The target is a histidine phosphatase superfamily protein from Francisella tularensis. Its site includes two strand segments, M68 to G73 and A96 to K105, along with neighbouring loops and helical residues such as M52, L56 and L78. The binder is a 63-residue minibinder whose first strand, V36 to A43, makes backbone hydrogen bonds to both segments. All structures are models, and whether an edit strengthens, weakens or maintains binding is computed rather than measured.

Target sequence: MIVAQAHGKPLPKGLSQEDADQIIALTDWGLAQQFKSQKVSYIMGGKLTNRMIEDLNNAANGKSKYKMTYYSGHDLTLLEVMGTLGVPLDTAPGYASNLEMELYKDGDIYTVKLRYNGKYVKLPIMDKNNSCSLDALN

Starting binder, the first baseline: SPEEFIRALEALGSPNARRVAERVRDFFANRDDNVVREVILDADGDELRLIISTSDIGVEHVN

The predicted pose of the binder on its target:
Amino acid sequence: MIVAQAHGKPLPKGLSQEDADQIIALTDWGLAQQFKSQKVSYIMGGKLTNRMIEDLNNAANGKSKYKMTYYSGHDLTLLEVMGTLGVPLDTAPGYASNLEMELYKDGDIYTVKLRYNGKYVKLPIMDKNNSCSLDALN
Amino acid sequence: SPEEFIRALEALGSPNARRVAERVRDFFANRDDNVVREVILDADGDELRLIISTSDIGVEHVN
């Protein structure tokens, strides 16, 4: 049924769209539970998470003049990275989900904000404005 | 250039390529001058890393 929707096929007879949506939601919830463990998340996605933070550090240190780094991953990739950052997702990401890390410079200070699907994400180290210094993120 | 890369992606016509092109276009069109770097991770499944400047775009596989 999930495969049928992914391939654009009609739902099986006797199964409503509401039933299919509930099954998908339960599956997405189940997948996300494994990544509630920061240790599990780090084992699987720590390398990528560190690479994304390295991109920010390279920009701040003048080692890189790129404006944007874009990683094309998948639902597990987002689960792994969010779990590593200490803000695990409650369900697997939907189609076209994204995480954005924005590095700001205000005078001599570098700060970071994160958004998941356009909404600010507050890491444990972040202040009331949903931001932290780049140094704190390292 | 970013414009050439965007046109190339749009010419491919796939849904993934169009979404990436839109993100790149939106980034350069709506930039906050105080944003020094943006790092994006999406869930589209190509396992690629794109590295974008005002003049060049790099691509590599993410392992």

The first mutant, E47A/L50F, is predicted to weaken binding. In the baseline, binder loop residue E47 hydrogen-bonds to target H74, and L50 lies against target Y70. Alanine cannot make that side-chain bond, and phenylalanine needs more room than leucine. The mutant has no reliable modelled pose, so these explanations remain inferences.

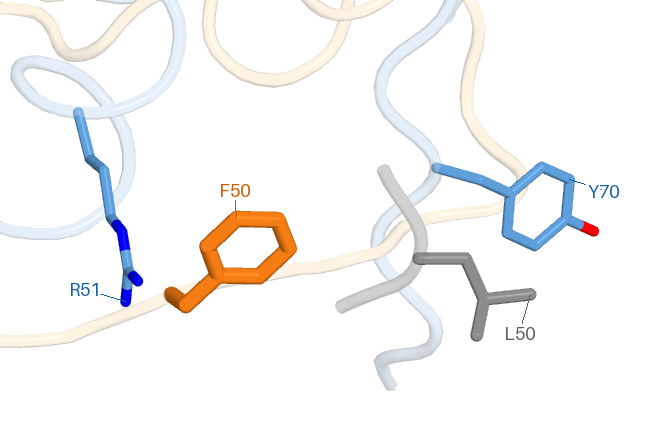
L50F, overlaid on the baseline pose near target R51 and Y70, with the old side chain gray, the new one orange and target residues blue. Dashes in these pictures mark polar contacts in a single prediction; some don't hold up in repeat predictions, and the text doesn't count them.

L41T/E47H is expected to hurt. Binder L41 reaches from the first strand into a largely hydrophobic pocket formed by target L48, M52, Y71, T77, L78 and V81. The shorter, more polar threonine would probably leave it underfilled, while histidine removes the carboxylate beside target H74. The model cannot place this mutant with confidence.

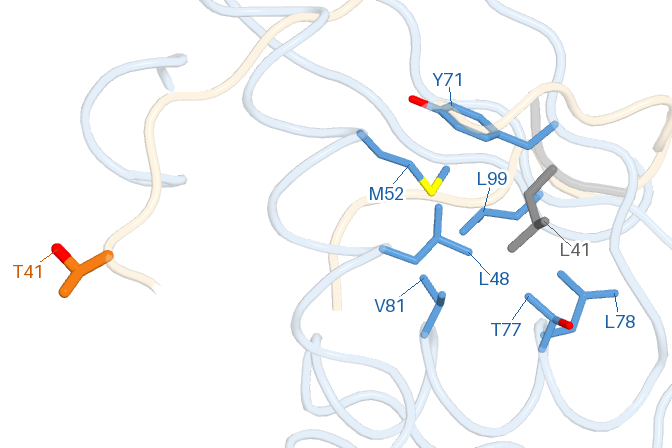
L41T, overlaid on the baseline pose among target L48, M52, Y71, T77, L78 and V81.

For I40R/E47L, the predicted effect is negative. Binder I40 rests on target M68 and Y70, a surface that suits a nonpolar, strand-favoring residue. Arginine brings a charge there, and leucine at 47 gives up the hydrogen bond to target H74. No dependable pose emerges. Every mutant so far also replaces E47, so its loss may be a shared cause.

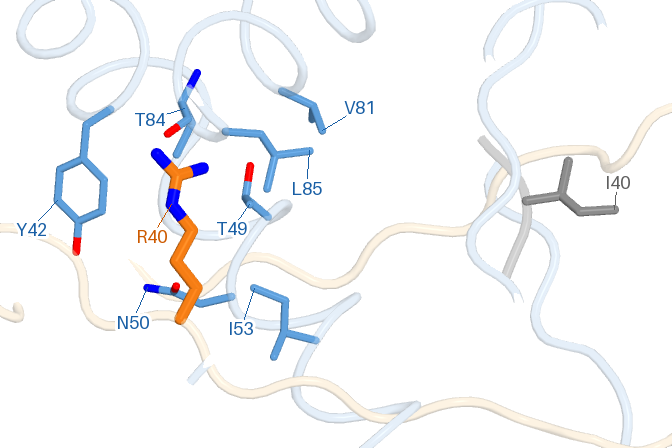
I40R, overlaid on the baseline pose, with target Y42, T49, N50, I53, V81, T84 and L85.

L41K/R49T is less likely to bind, by the model. Lysine puts a charge into the pocket that binder L41 occupies. Binder R49, though close to the like charge of target R51, forms a salt bridge with target D55 and a hydrogen bond with Y71, which threonine is probably too short to keep. The placement is again uncertain, and neither edit can be singled out.

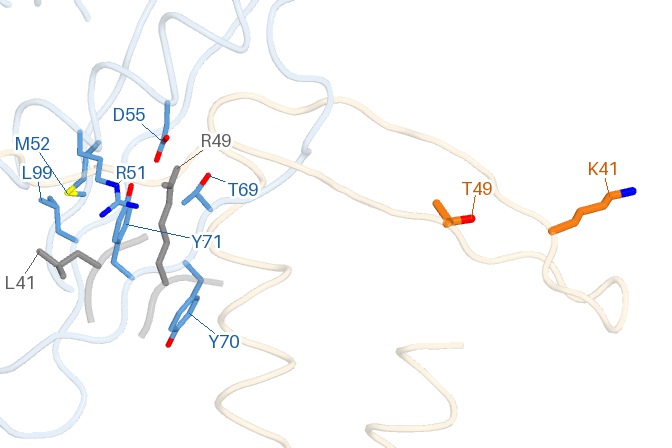
L41K and R49T, overlaid on the baseline pose near target R51, M52, D55, Y71 and L99.

N16R/R37Y is predicted to strengthen binding greatly. In the binder's second helix, N16 has no stable contact, whereas R16 lies against target Y95, which binder R19 ceases to pack against. On the first strand, Y37 gives up arginine's hydrogen bonds to the target backbone at D55, S64 and Y66, but bonds to T69 and keeps the packing against A59, Y66, K67, M68 and L103. Tyrosine plausibly suits this mixed surface because it combines a broad ring with a polar tip, although the gain belongs to the pair. Both edits enter the baseline.

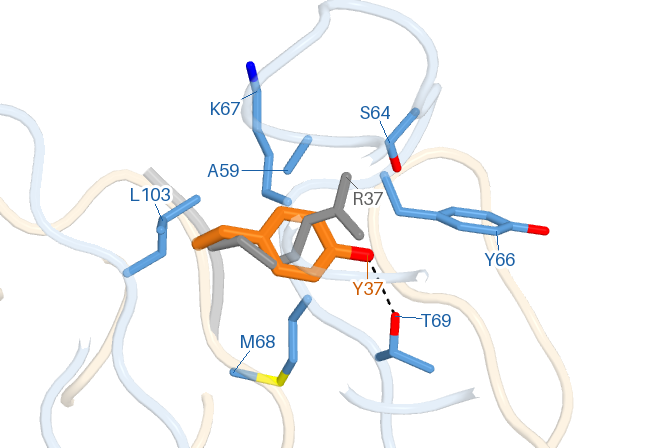
R37Y beside target A59, S64, Y66, K67, M68, T69 and L103.

L12D/D44N is predicted to be deleterious. Binder loop residue 44 goes from grazing target G73 and Y95 to making a backbone hydrogen bond with G73. Position 12 has no lasting target contact in either form, but aspartate is a poor helix former and may unsettle the binder's first helix. Elsewhere, binder R16 loses target Y95, and binder R23 loses its salt bridge to target E100.

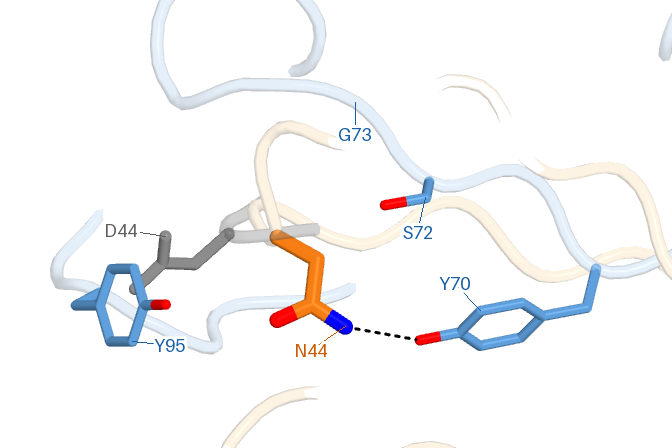
D44N near target Y70, S72, G73 and Y95.

N34D/V39I/D42M is expected to hurt badly. Binder loop residue 34 exchanges a backbone bond to target K105 for packing on Y104. On the first strand, I39 keeps valine's contacts with target M52, L56 and Y71 and adds packing on M101, while M42 trades a hydrogen bond to target Y70 for contact with A96 and N98. These contacts do not explain so large a loss, though the larger isoleucine might crowd its site.

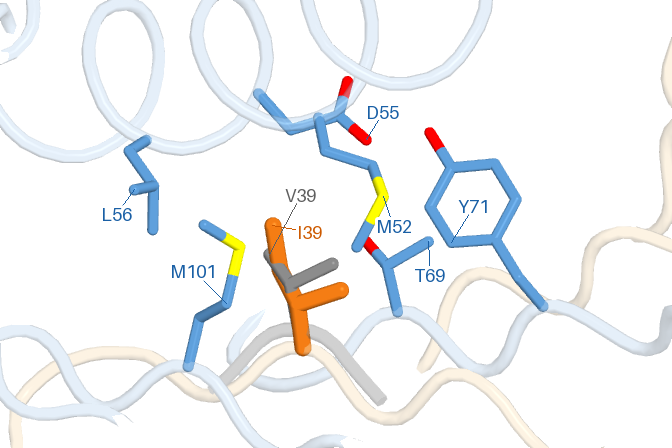
V39I among target M52, D55, L56, T69, Y71 and M101.

The predicted effect of V20T/L41F is negative. Binder T20, in the second helix, touches target Y70 as valine does. F41 retains target L48, Y71, T77 and L78 and gains G73, but loses M52 and V81, suggesting that a rigid ring fits the pocket differently from leucine. The contacts of binder R16 with target Y95 and of binder R23 with target E100 also disappear.

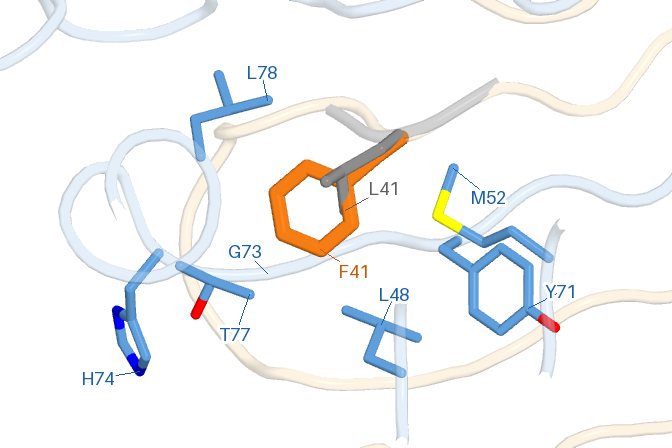
L41F among target L48, M52, Y71, G73, T77 and L78.

D32N/E38L/N63D is predicted to weaken binding. Leucine at binder strand position 38 removes a negative charge beside target E100, packs on M68 and adds a backbone bond to K67, all of which looks favorable. Binder loop positions 32 and 63 lose only glancing contacts, with target Y104 and H74 respectively. The contacts offer no clear reason for the decline.

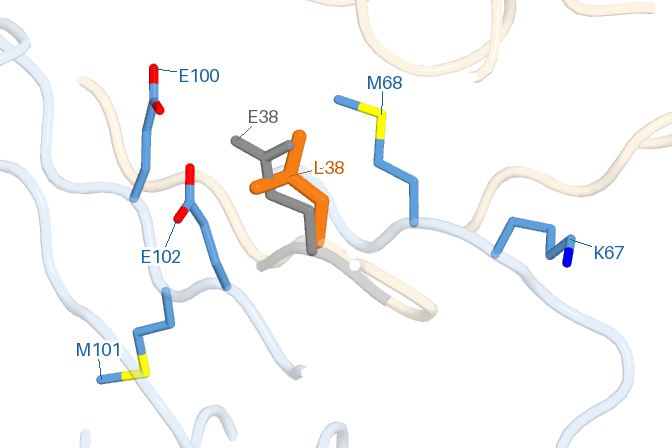
E38L near target K67, M68, E100, M101 and E102.

R19Y/R23V/E60K is far less likely to bind, by the model, and has no trustworthy pose. Binder R19 only brushes target A96, but the other two edits each remove a salt bridge: binder R23 pairs with target E100, and E60, on the binder's second strand, with target R51. Lysine at 60 would also set one positive charge against another. Lost charge complementarity is a reasonable inference.

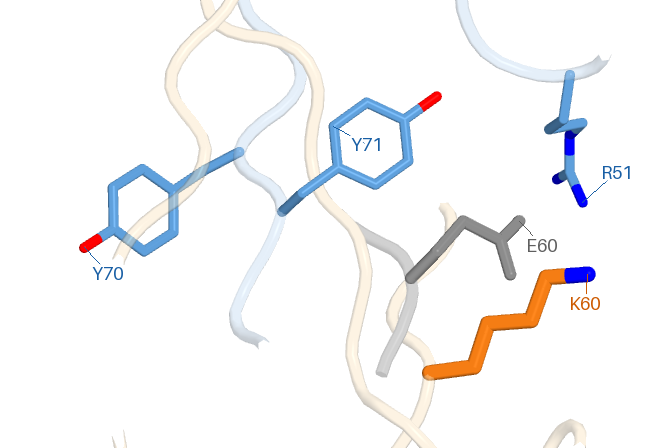
E60K near target R51, Y70 and Y71.

N34D/E38L/D42M is expected to help greatly. Binder D34 packs on target Y104 in place of the backbone bond to K105. L38 removes the like charge near target E100 and lies against E102. M42 loses aspartate's hydrogen bond to target Y70 but spreads its flexible, nonpolar chain over Y70, A96 and N98. The binder's helices also adjust, with L9 reaching target Y70 and R16 bonding to the backbone of target Y95.

This mutant differs from N34D/V39I/D42M only at 38 and 39, so leucine at 38, valine at 39 or both account for the contrast. Yet E38L also appears in a mutant that fares worse, so its value may depend on the accompanying edits. All three edits join the baseline.

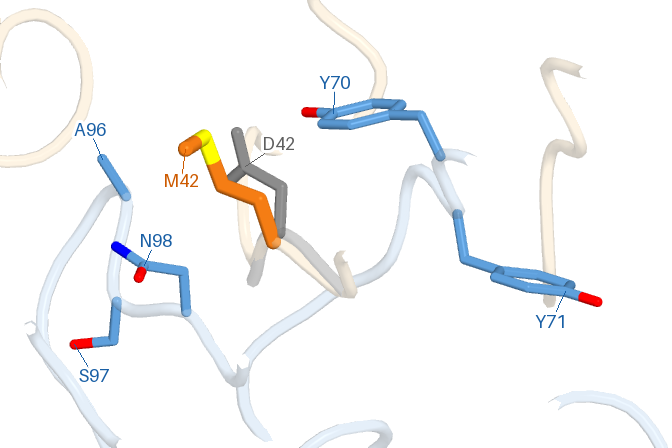
D42M against target Y70, Y71, A96, S97 and N98.

L41K/G58R is predicted to be neutral, and the baseline stands. The hydrocarbon stem of binder K41 packs on target L48, M52, Y71 and L78, while the residue hydrogen-bonds to T77 and the backbone of H74. On the second strand, R58 keeps glycine's backbone bonds and adds a salt bridge to target D55, though it approaches the positive R51. Lysine at 41 is therefore tolerated here, unlike in L41K/R49T. Its polar bonds, the companion edit or the changed baseline may account for the difference.

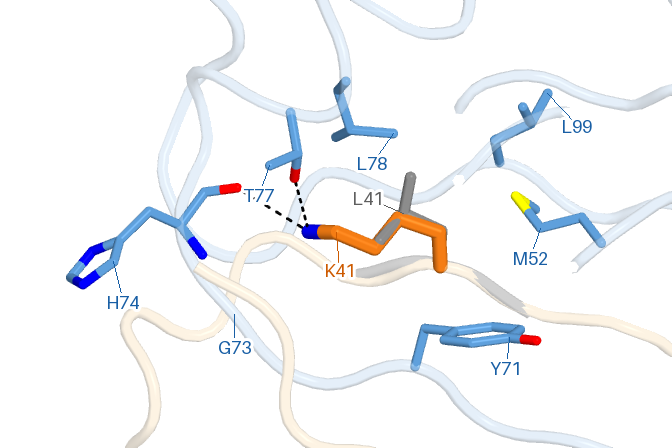
L41K among target M52, Y71, G73, H74, T77, L78 and L99.

V35L/E47Y leaves predicted binding about the same, and neither edit is kept. The longer leucine at binder loop position 35 reaches target E102 as well as Y104, while binder D34 loses its contact with Y104. In this baseline binder E47 rests on target Y95 instead of bonding to H74, and tyrosine makes only faint contact there. Small gains and losses may cancel.

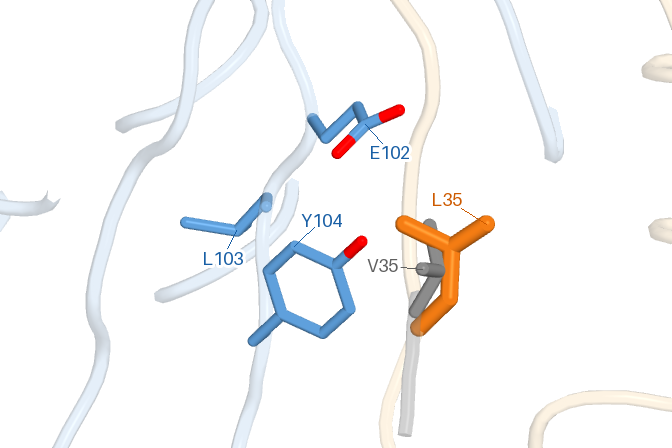
V35L beside target E102, L103 and Y104.

Y37L/I57R is expected to hurt. Binder L37 preserves tyrosine's packing and adds target L56, but cannot make its hydrogen bonds to S64 and T69. On the second strand, binder I57 lies on target M68, whereas R57 merely skims K65, Y66 and K67, a positively charged loop unlikely to welcome arginine. Either change could contribute.

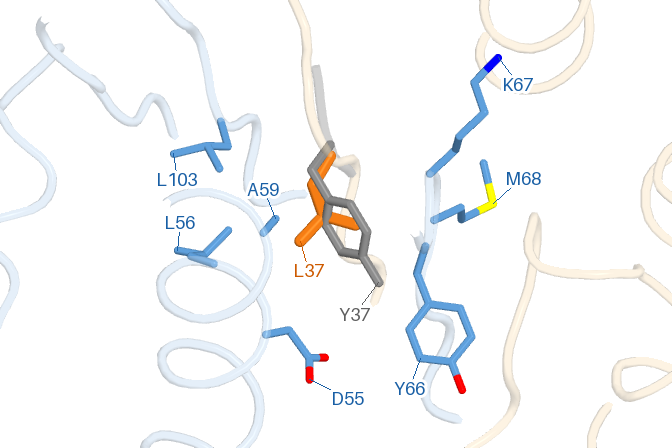
Y37L among target D55, L56, A59, Y66, K67, M68 and L103.

For Y37I/M42L, the predicted effect is strongly negative. Binder I37 also lacks the bonds to target S64 and T69, and it loses the packing on Y66 and M68. Binder L42 retains target Y70 and A96 but no longer reaches N98. Both branched side chains appear to cover less of the site than those they replace.

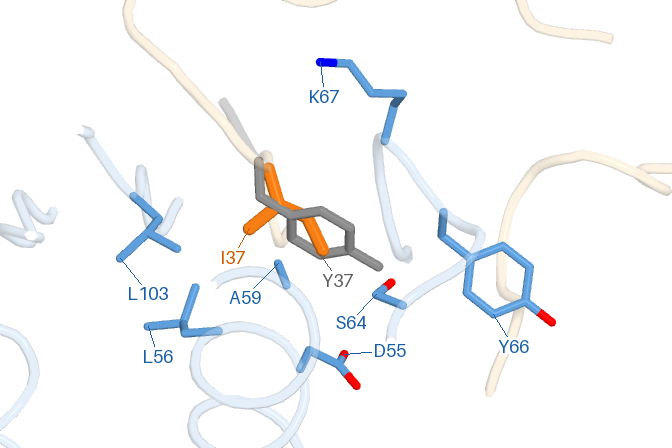
Y37I near target D55, L56, A59, S64, Y66, K67 and L103.

V35L/Y37R/G58R is about as likely to bind as the baseline, by the model, and is not adopted. Binder L35 again touches target E102 and Y104, and R58 packs on target Y66 and T69, this time without the salt bridge to D55. Binder R37 keeps most of tyrosine's packing and hydrogen-bonds to target S64, T69 and the backbone of Y66. This suggests that position 37 needs reach and a polar end more than a ring, and it cautions against crediting the earlier N16R/R37Y gain to tyrosine alone.

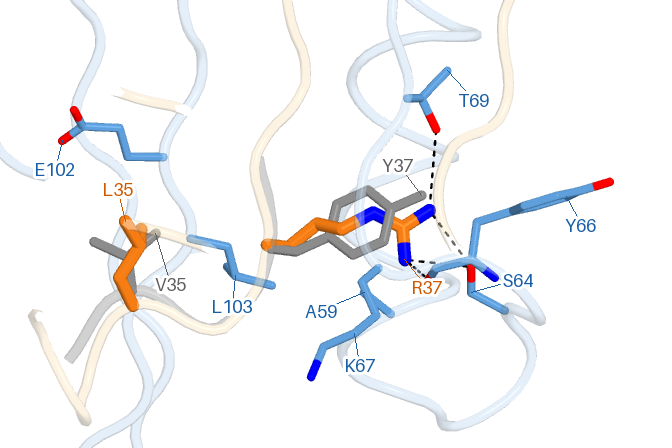
Y37R and V35L with target A59, S64, Y66, K67, T69, E102 and L103.

The best design overall carries N16R/N34D/R37Y/E38L/D42M. It is predicted to bind far better than the starting binder, and its interface is modelled with confidence.

Final sequence: SPEEFIRALEALGSPRARRVAERVRDFFANRDDDVVYLVILMADGDELRLIISTSDIGVEHVN

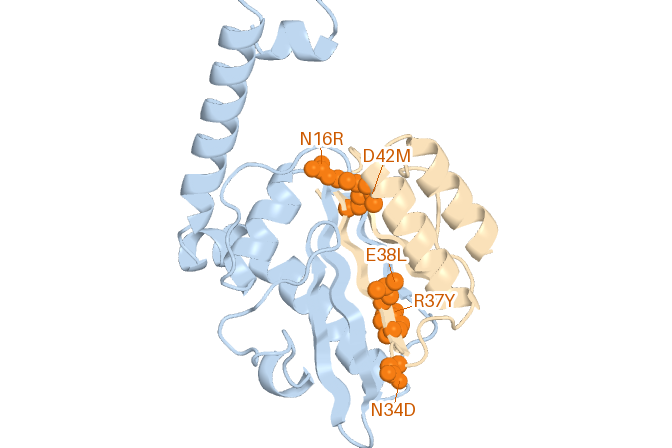
The final complex, with the target pale blue, the binder pale orange and the side chains that differ from the start as orange spheres.

For this target, the predictions favor a binder strand, residues 36 to 43, that pairs with both target strand segments, supported by a second strand along target M68 to S72. Binder position 37 is best served by a long side chain that both packs and hydrogen-bonds, such as tyrosine or arginine. Leucine at 38, valine at 39, isoleucine at 40 and methionine at 42 form the favored nonpolar run. Leucine suits the pocket at 41, where lysine is tolerated in one setting. Around this core, the best model places binder R16 by target Y95, binder R23 against target E100 and E102, and binder E60 against target R51.

The predictions argue against purely aliphatic residues at 37, threonine or phenylalanine at 41, isoleucine at 39, arginine at 40 or 57, and loss of the flanking salt bridges. Each of these appears only alongside other edits, so the warnings apply most firmly to the combinations tested.